Substitutions in a nanobody against an archaeal DUF4258 protein

The target is a DUF4258 domain-containing protein from unclassified Candidatus Micrarchaeota, shown as what may be one domain of it: MEYPFPKWLGKPVLFSRHASEEALNDNIPAAKILETLEEGVETKEKRRKGVLELVKGFKDEVLKVVVADRGDCWLVVTVIRFKR

The starting binder is a 121-residue nanobody (VHH): QVQLVESGGGLVQAGGSLRLSCAASGRIPSSYYMGWFRQAPGKEREFVAVVSLSGGSTDYAHSVKGRFTISRDNAKNTVYLQMNSLKPEDTAVYYCAVVRKLRNKLYGAYWGQGTQVTVSS

Predicted starting complex, target first:
Amino acid sequence: MEYPFPKWLGKPVLFSRHASEEALNDNIPAAKILETLEEGVETKEKRRKGVLELVKGFKDEVLKVVVADRGDCWLVVTVIRFKR
Amino acid sequence: QVQLVESGGGLVQAGGSLRLSCAASGRIPSSYYMGWFRQAPGKEREFVAVVSLSGGSTDYAHSVKGRFTISRDNAKNTVYLQMNSLKPEDTAVYYCAVVRKLRNKLYGAYWGQGTQVTVSS
């Protein structure tokens, strides 16, 4: 059974307008963002309650994803790519 | 895409022991934990024990500390729960889980279908 929205940790993952624009402008596929959530490392950066920052290295870049726990979903707030 | 298969549940007399096993298929990042939760009829599912996949550190619910031991076989991607000195209040469906710890909260990523443990008096 396919789901219309991707899930992480039992809740759907939604993208803010800002994060969608960032991903589109940098040609970052949603799958790479989801991989960063699934396999990335939580940074030491302290953010507001319910806001997490995960980082994953790839061959040619590092991807940082900022995500908020909204209770019934995860909201991707920001996606940042760093070239190596 | 991780599948978890529990085994080892059953009926046991109070004071006895059981060993539960959970085999994982698929890749689990080392930053995750594996462990056990349980649910008795009419109650919310509760934490039992977890083990870190990176460093082997463990944590236990207060109600089972000293009686249950979680361990892990790195080569087989398998975790075990040794349950000693069982009491009737340990009766529950035991679920294996892969969990992610973020900001000191455990989030369930993958769950097994559960194995029944029944402790008779």

Residues are numbered sequentially along each chain, without an antibody numbering scheme. The site on the target takes in a loop at W8, L9 and G10, a helical stretch from L37 to E39, the following loop from G40 to K46, and strand residues V51 to L54 and W74. It combines hydrophobic side chains, glutamates and accessible backbone.

In the starting model, the binder's CDR1 lies along the helix, with R27 and P29 against target E39 and Y32 hydrogen-bonded to E38. CDR3 supplies the other main contacts through R100, L102, R103 and Y107. Each mutant is compared with the parent sequence, meaning the best design up to that point. All structures and changes in binding are computed, and none has been checked by experiment.

1. L102P, in CDR3, is predicted to bind much worse. The parent's leucine rests against target W8, E42 and L52, whereas the mutant cannot be placed reliably on the target. Proline has a shorter reach, lacks a backbone NH and restricts the loop's shape, any of which could undo the fit.

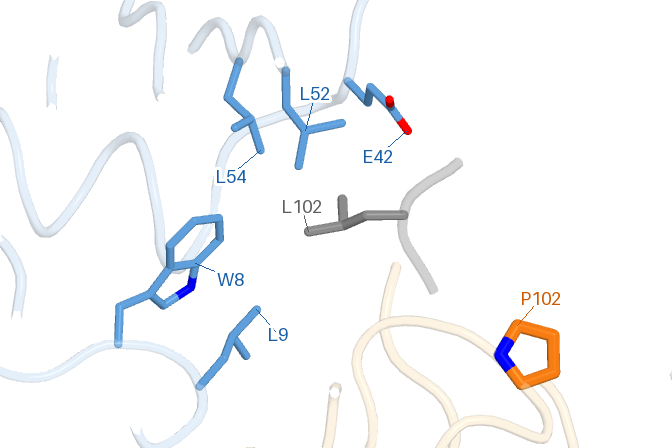
L102P, overlaid on the parent's pose near target W8, E42 and L52, with the old side chain gray, the new one orange and target residues blue. In every panel, a dashed line is a polar contact in that particular model; the description keeps to bonds found in a majority of the models.

2. L102I with Y110H, both in CDR3, is expected to hurt. Binder L102 sits against target W8, E42 and L52, while Y110 only grazes E38, and the mutant's position is too uncertain to assign new contacts. Isoleucine is as hydrophobic as leucine but branches nearer the backbone, so shape may matter here, although the histidine could also be responsible.

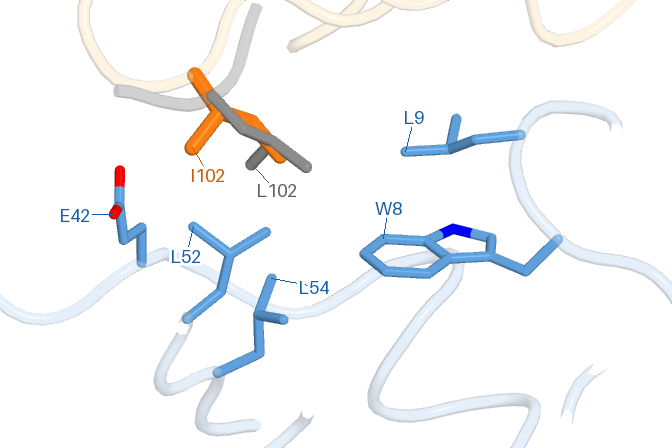
L102I beside target W8, L9, E42, L52 and L54.

3. Y107Q with Y110F, again in CDR3, is predicted to bind far worse. Binder Y107 lies against target L9 and W74 and hydrogen-bonds to D69, and no dependable binding arrangement emerges for the mutant. Glutamine can form hydrogen bonds but offers no aromatic face to that hydrophobic patch. It is a likelier cause than the mild change at peripheral Y110, though the two are not separated.

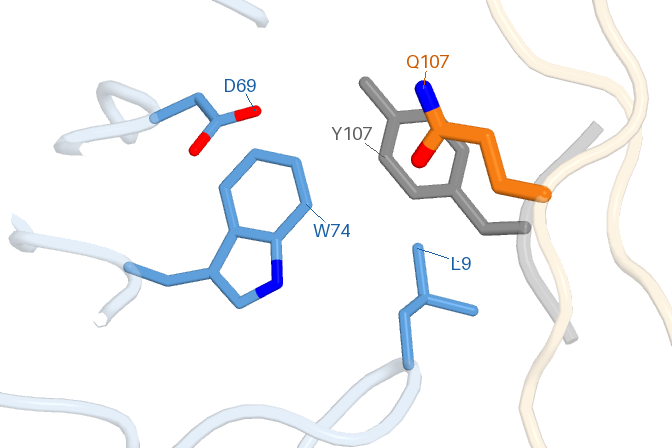
Y107Q with target L9, D69 and W74.

4. R100H is expected to hurt badly. This CDR3 arginine leans on target L9 and hydrogen-bonds to the backbone of L37, E38 and G40, where the helix ends. With histidine, the model finds no convincing placement. Helix ends expose carbonyl oxygens that suit arginine's long, positive, donor-rich side chain, and histidine probably cannot span them.

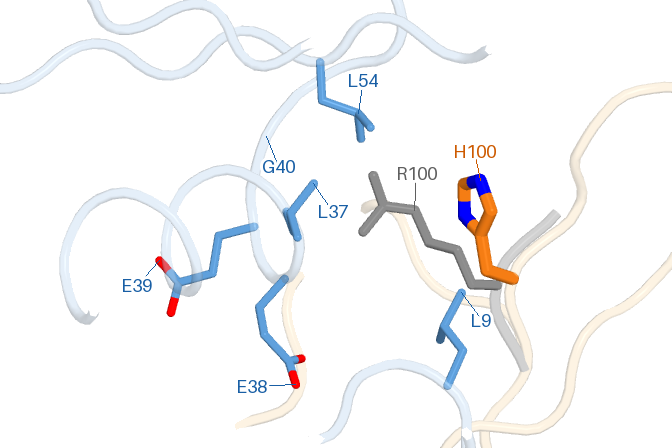
R100H, superimposed on the parent's pose, near target L9, L37, E38 and G40.

5. R103Y, in CDR3, is predicted to bind better. The arginine's salt bridge to target E42 and hydrogen bond to the V51 backbone disappear, while the main-chain bond to E42 and the contact with L52 remain. Tyrosine adds packing against E42, T43 and R47, and hydrogen bonds to T43 and to the backbone of T43 and E53. Elsewhere, binder Y107 gains L52 but loses its bond to D69, and Y32 loses its bond to the E38 backbone. A ring with a polar tip seems to fit between the target's loop and strand well enough to outweigh the lost charge pair. This mutant becomes the parent sequence.

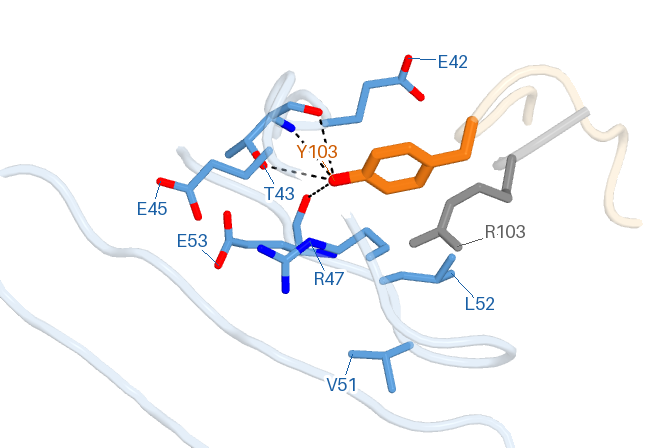
R103Y among target E42, T43, R47, V51, L52 and E53.

6. R100Y with Y103F is predicted to bind much worse, and the mutant has no trustworthy position on the target. The pair removes both the arginine that bonds to the target backbone at L37, E38 and G40 and the hydroxyl of the tyrosine that bonds around T43 and E53. Either loss could be enough.

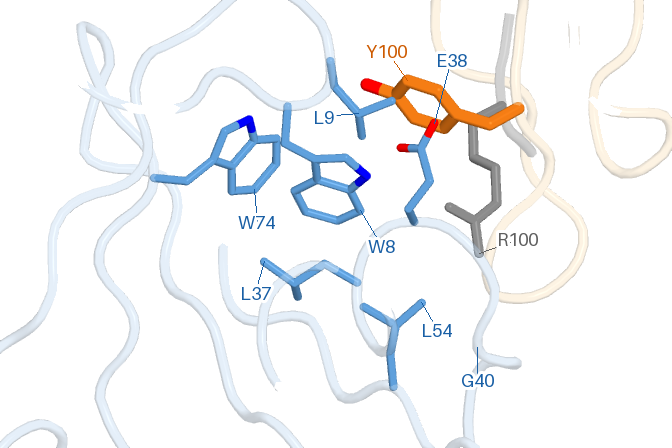
R100Y, laid onto the parent's pose, with target L9, L37, E38 and G40.

7. G108H with A109L, in CDR3, is expected to hurt considerably. Binder G108 brushes target L9 and G10, but histidine makes no lasting contact. A109 sits against L9, which the larger leucine only skims. Binder Y103 also loses its packing against T43, and Y107 against L52. Bulk here may push CDR3 out of place, though neither substitution is tested alone.

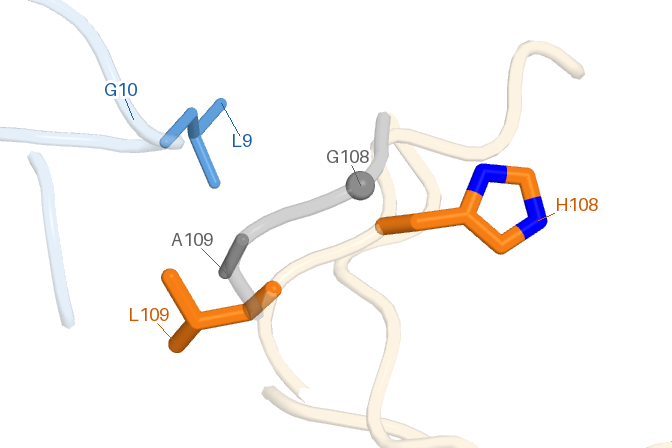
G108H and A109L next to target L9 and G10.

8. Y33S in CDR1 with L53I in CDR2 is expected to help. Neither binder position makes a sustained contact with the target before or after, and the only contact change is that Y103 leaves target R47. The contacts do not explain the gain, although an indirect effect on loop shape is possible. Both substitutions enter the parent sequence.

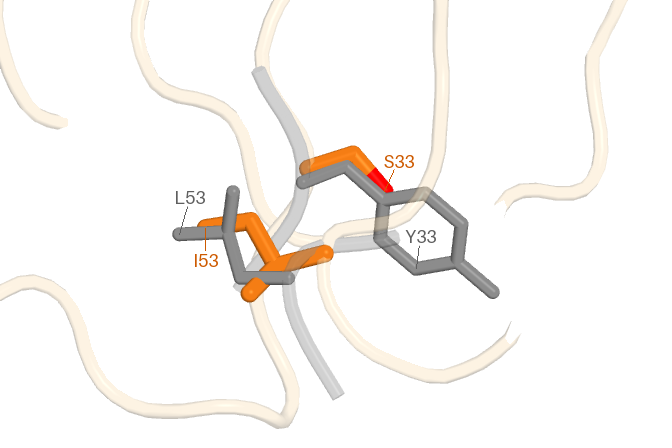
Y33S and L53I, with no target residue close enough to be drawn.

9. P29N in CDR1 with Y103F in CDR3 is predicted to bind far worse. Binder P29 now rests on target E38, whereas asparagine only brushes E39. Phenylalanine keeps L52 but loses the tyrosine's contacts with E42, T43 and E53, and binder Y107 trades L52 for a hydrogen bond to D69. This suggests that the hydroxyl helps seat the ring, but losing the proline may contribute too.

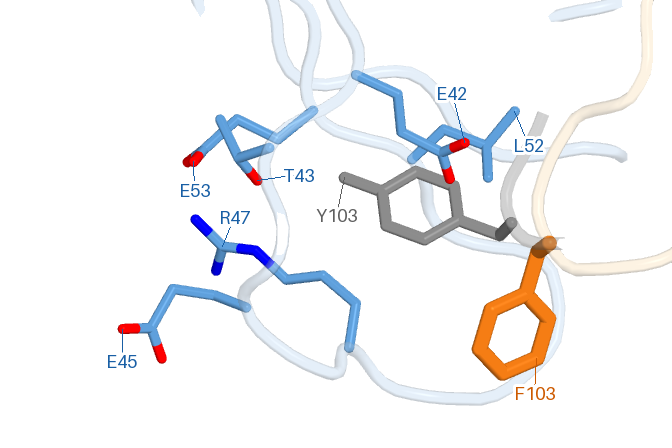
Y103F near target E42, T43, L52 and E53.

10. Y107F is expected to hurt severely. The ring still meets target L9 and W74 but no longer L52. Binder Y103 loses its contacts with E42 and its bond to the T43 backbone, picking up G50 and D69 instead, while P29 gains E39. The parent's Y107 has no steady hydrogen bond to the target, so a broken bond there does not explain the result. Its hydroxyl may instead help keep CDR3 in position.

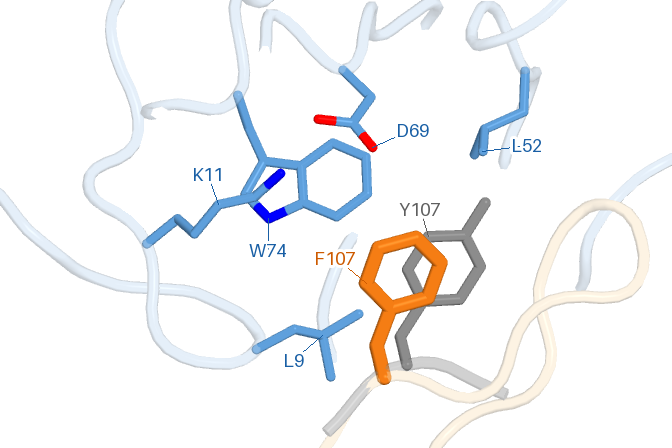
Y107F with target L9, L52, D69 and W74.

11. Y103R with G108A is predicted to bind worse. Of the tyrosine's contacts, arginine retains only the main-chain bond to target E42, while alanine grazes L9 and G10 as glycine does. Binder Y107 loses L52. New contacts from binder Y32 to the E38 backbone, L102 to E42 and K105 to D69, the last a salt bridge, evidently do not compensate. Given mutant 5, the reversion at 103 is the likelier cause.

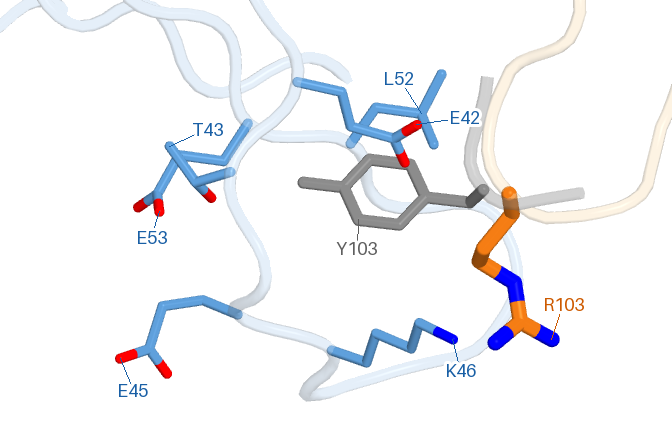
Y103R beside target E42, T43, L52 and E53.

12. R100V is expected to hurt greatly, and leaves the binder without a credible placement. Valine is hydrophobic, but its short side chain cannot donate hydrogen bonds to the target backbone at L37, E38 and G40. With histidine and tyrosine also faring poorly, this position appears to need arginine's combination of reach, charge and donors.

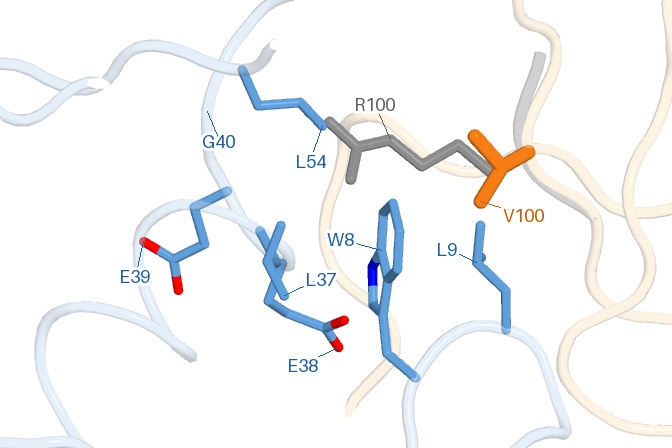
R100V, overlaid on the parent's pose, near target L9, L37, E38 and G40.

13. Y32R in CDR1 with Y103R is predicted to bind much worse. Binder Y32 lies against target L9 and E38 and hydrogen-bonds to E38, while its replacement makes only a salt bridge to E38. R103 recovers its salt bridge to E42 and bond to the V51 backbone but gives up T43 and E53. Binder R100 gains contact with E38, and Y107 loses L52. Charge pairing apparently does not make up for the two fitted rings, though their shares of the loss are unknown.

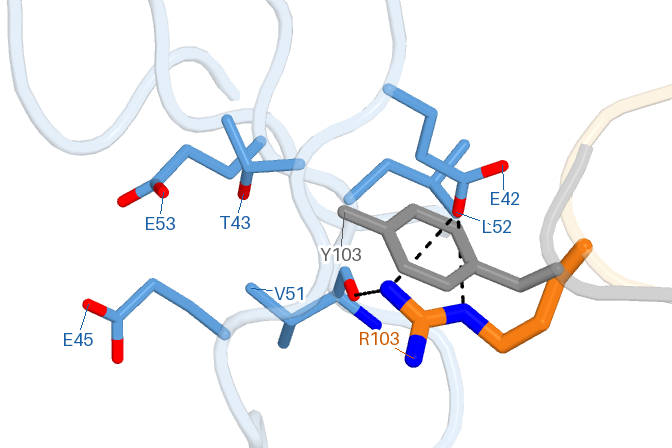
Y103R among target E42, T43, V51, L52 and E53.

14. S31R in CDR1 with G108P in CDR3 is expected to help. Serine hardly reaches target E38, whereas arginine hydrogen-bonds to the E39 backbone and lies along E39 and V41. Proline keeps glycine's light touch on L9 and G10. The arginine extends the interface over an acidic stretch and the proline may stiffen CDR3, so the gain could come from either. Both are carried into the parent sequence.

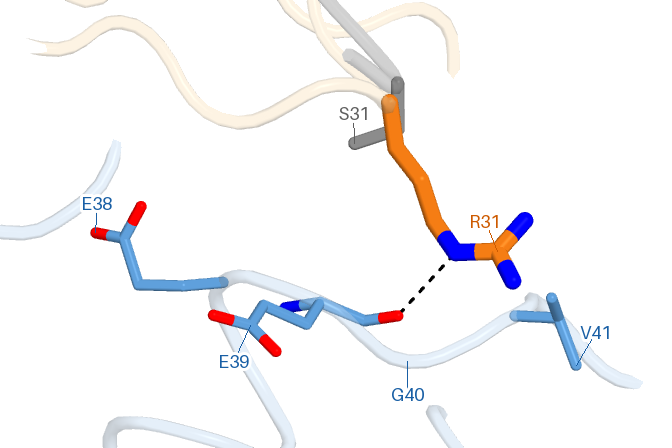
S31R with target E38, E39, G40 and V41.

15. R31N with Y103R is predicted to bind far worse. Asparagine hydrogen-bonds to the target backbone at E39 and G40 but lacks the arginine's packing against E39 and V41. R103 pairs with E42 and bonds to the V51 backbone, yet misses the tyrosine's contacts with T43, K46 and E53. Binder L102 shifts from L54 toward E42 and L52, Y32 loses a hydrogen bond to W8, and Y107 loses L52. Polar contacts seem a poor exchange for the lost packing, though the blame cannot be divided.

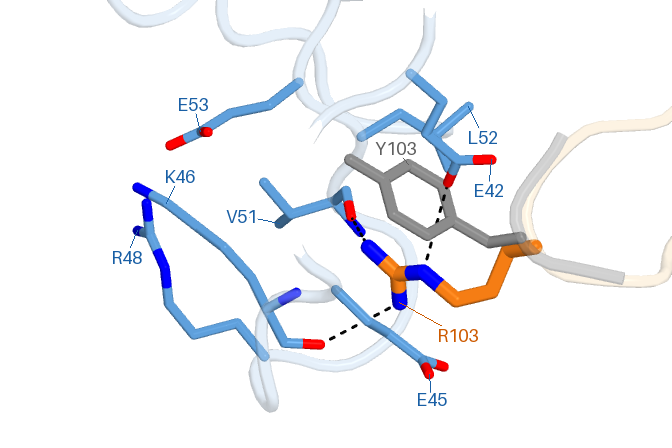
Y103R near target E42, K46, V51, L52 and E53.

16. Y103V is expected to hurt substantially. Valine keeps the main-chain bond to target E42 and the contact with L52, but not the tyrosine's reach to T43, K46 and E53. Binder L102 exchanges L54 for E42, Y107 loses L52, and R31 adds contacts with G40. This single substitution suggests that a small hydrophobic group cannot stand in for the tyrosine, which may also support its CDR3 neighbors.

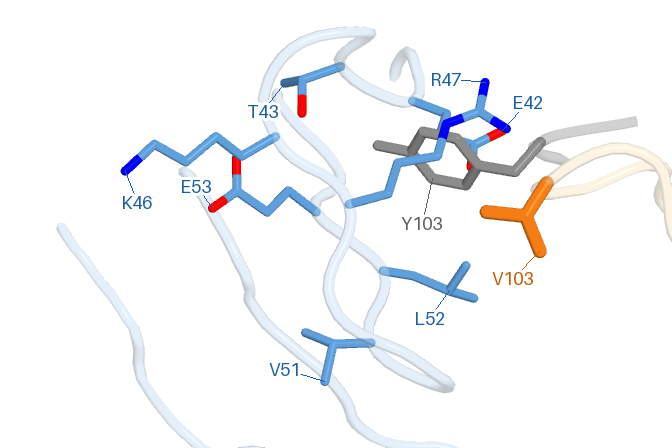
Y103V beside target E42, T43, K46, L52 and E53.

17. P29M, in CDR1, is predicted to bind much worse. The proline makes only glancing contact with target E38, yet the methionine mutant cannot be positioned with any certainty. So small a contact does not explain the loss. Proline may hold CDR1 in a useful shape, which would also fit the result for the mutant carrying P29N.

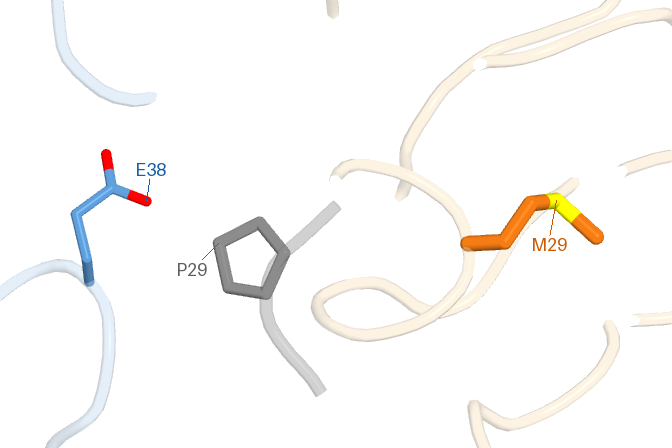
P29M, superimposed on the parent's pose, next to target E38.

The best design is mutant 14, which carries S31R, Y33S, L53I, R103Y and G108P. It is predicted to bind far better than the starting nanobody, and its interface is modelled with confidence.

Its sequence is: QVQLVESGGGLVQAGGSLRLSCAASGRIPSRYSMGWFRQAPGKEREFVAVVSISGGSTDYAHSVKGRFTISRDNAKNTVYLQMNSLKPEDTAVYYCAVVRKLYNKLYPAYWGQGTQVTVSS

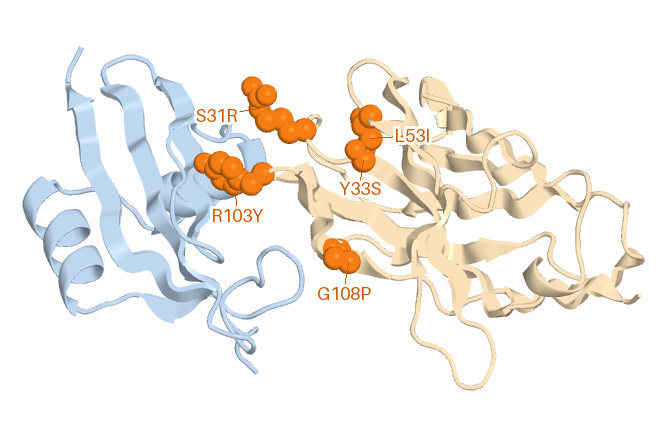
The final complex, with the target pale blue, the binder pale orange and side chains that differ from the start as orange spheres.

Against this target, the predictions favor a binder that combines hydrophobic packing with hydrogen bonds to exposed backbone. CDR3 carries most of the interface. It favors arginine at 100 for the backbone of target L37, E38 and G40, and leucine at 102 against W8 and L54. Tyrosine is preferred at 103, between target E42, T43, K46, L52 and E53, and at 107, over L9, L52 and W74. Compact residues suit 108 and 109, beside target L9.

In CDR1, the predictions favor keeping P29 and having Y32 against target W8, L9 and E38. R31 along E39 and V41 also belongs to the best design, though its benefit is not separated from that of P108, just as S33 and I53 are supported only as a pair. The predictions weigh against replacing R100, putting proline at 102, adding bulk at 108 and 109 together, removing the hydroxyl at 107 or probably at 103, and trading a well-seated tyrosine for a salt bridge simply because a target glutamate is nearby.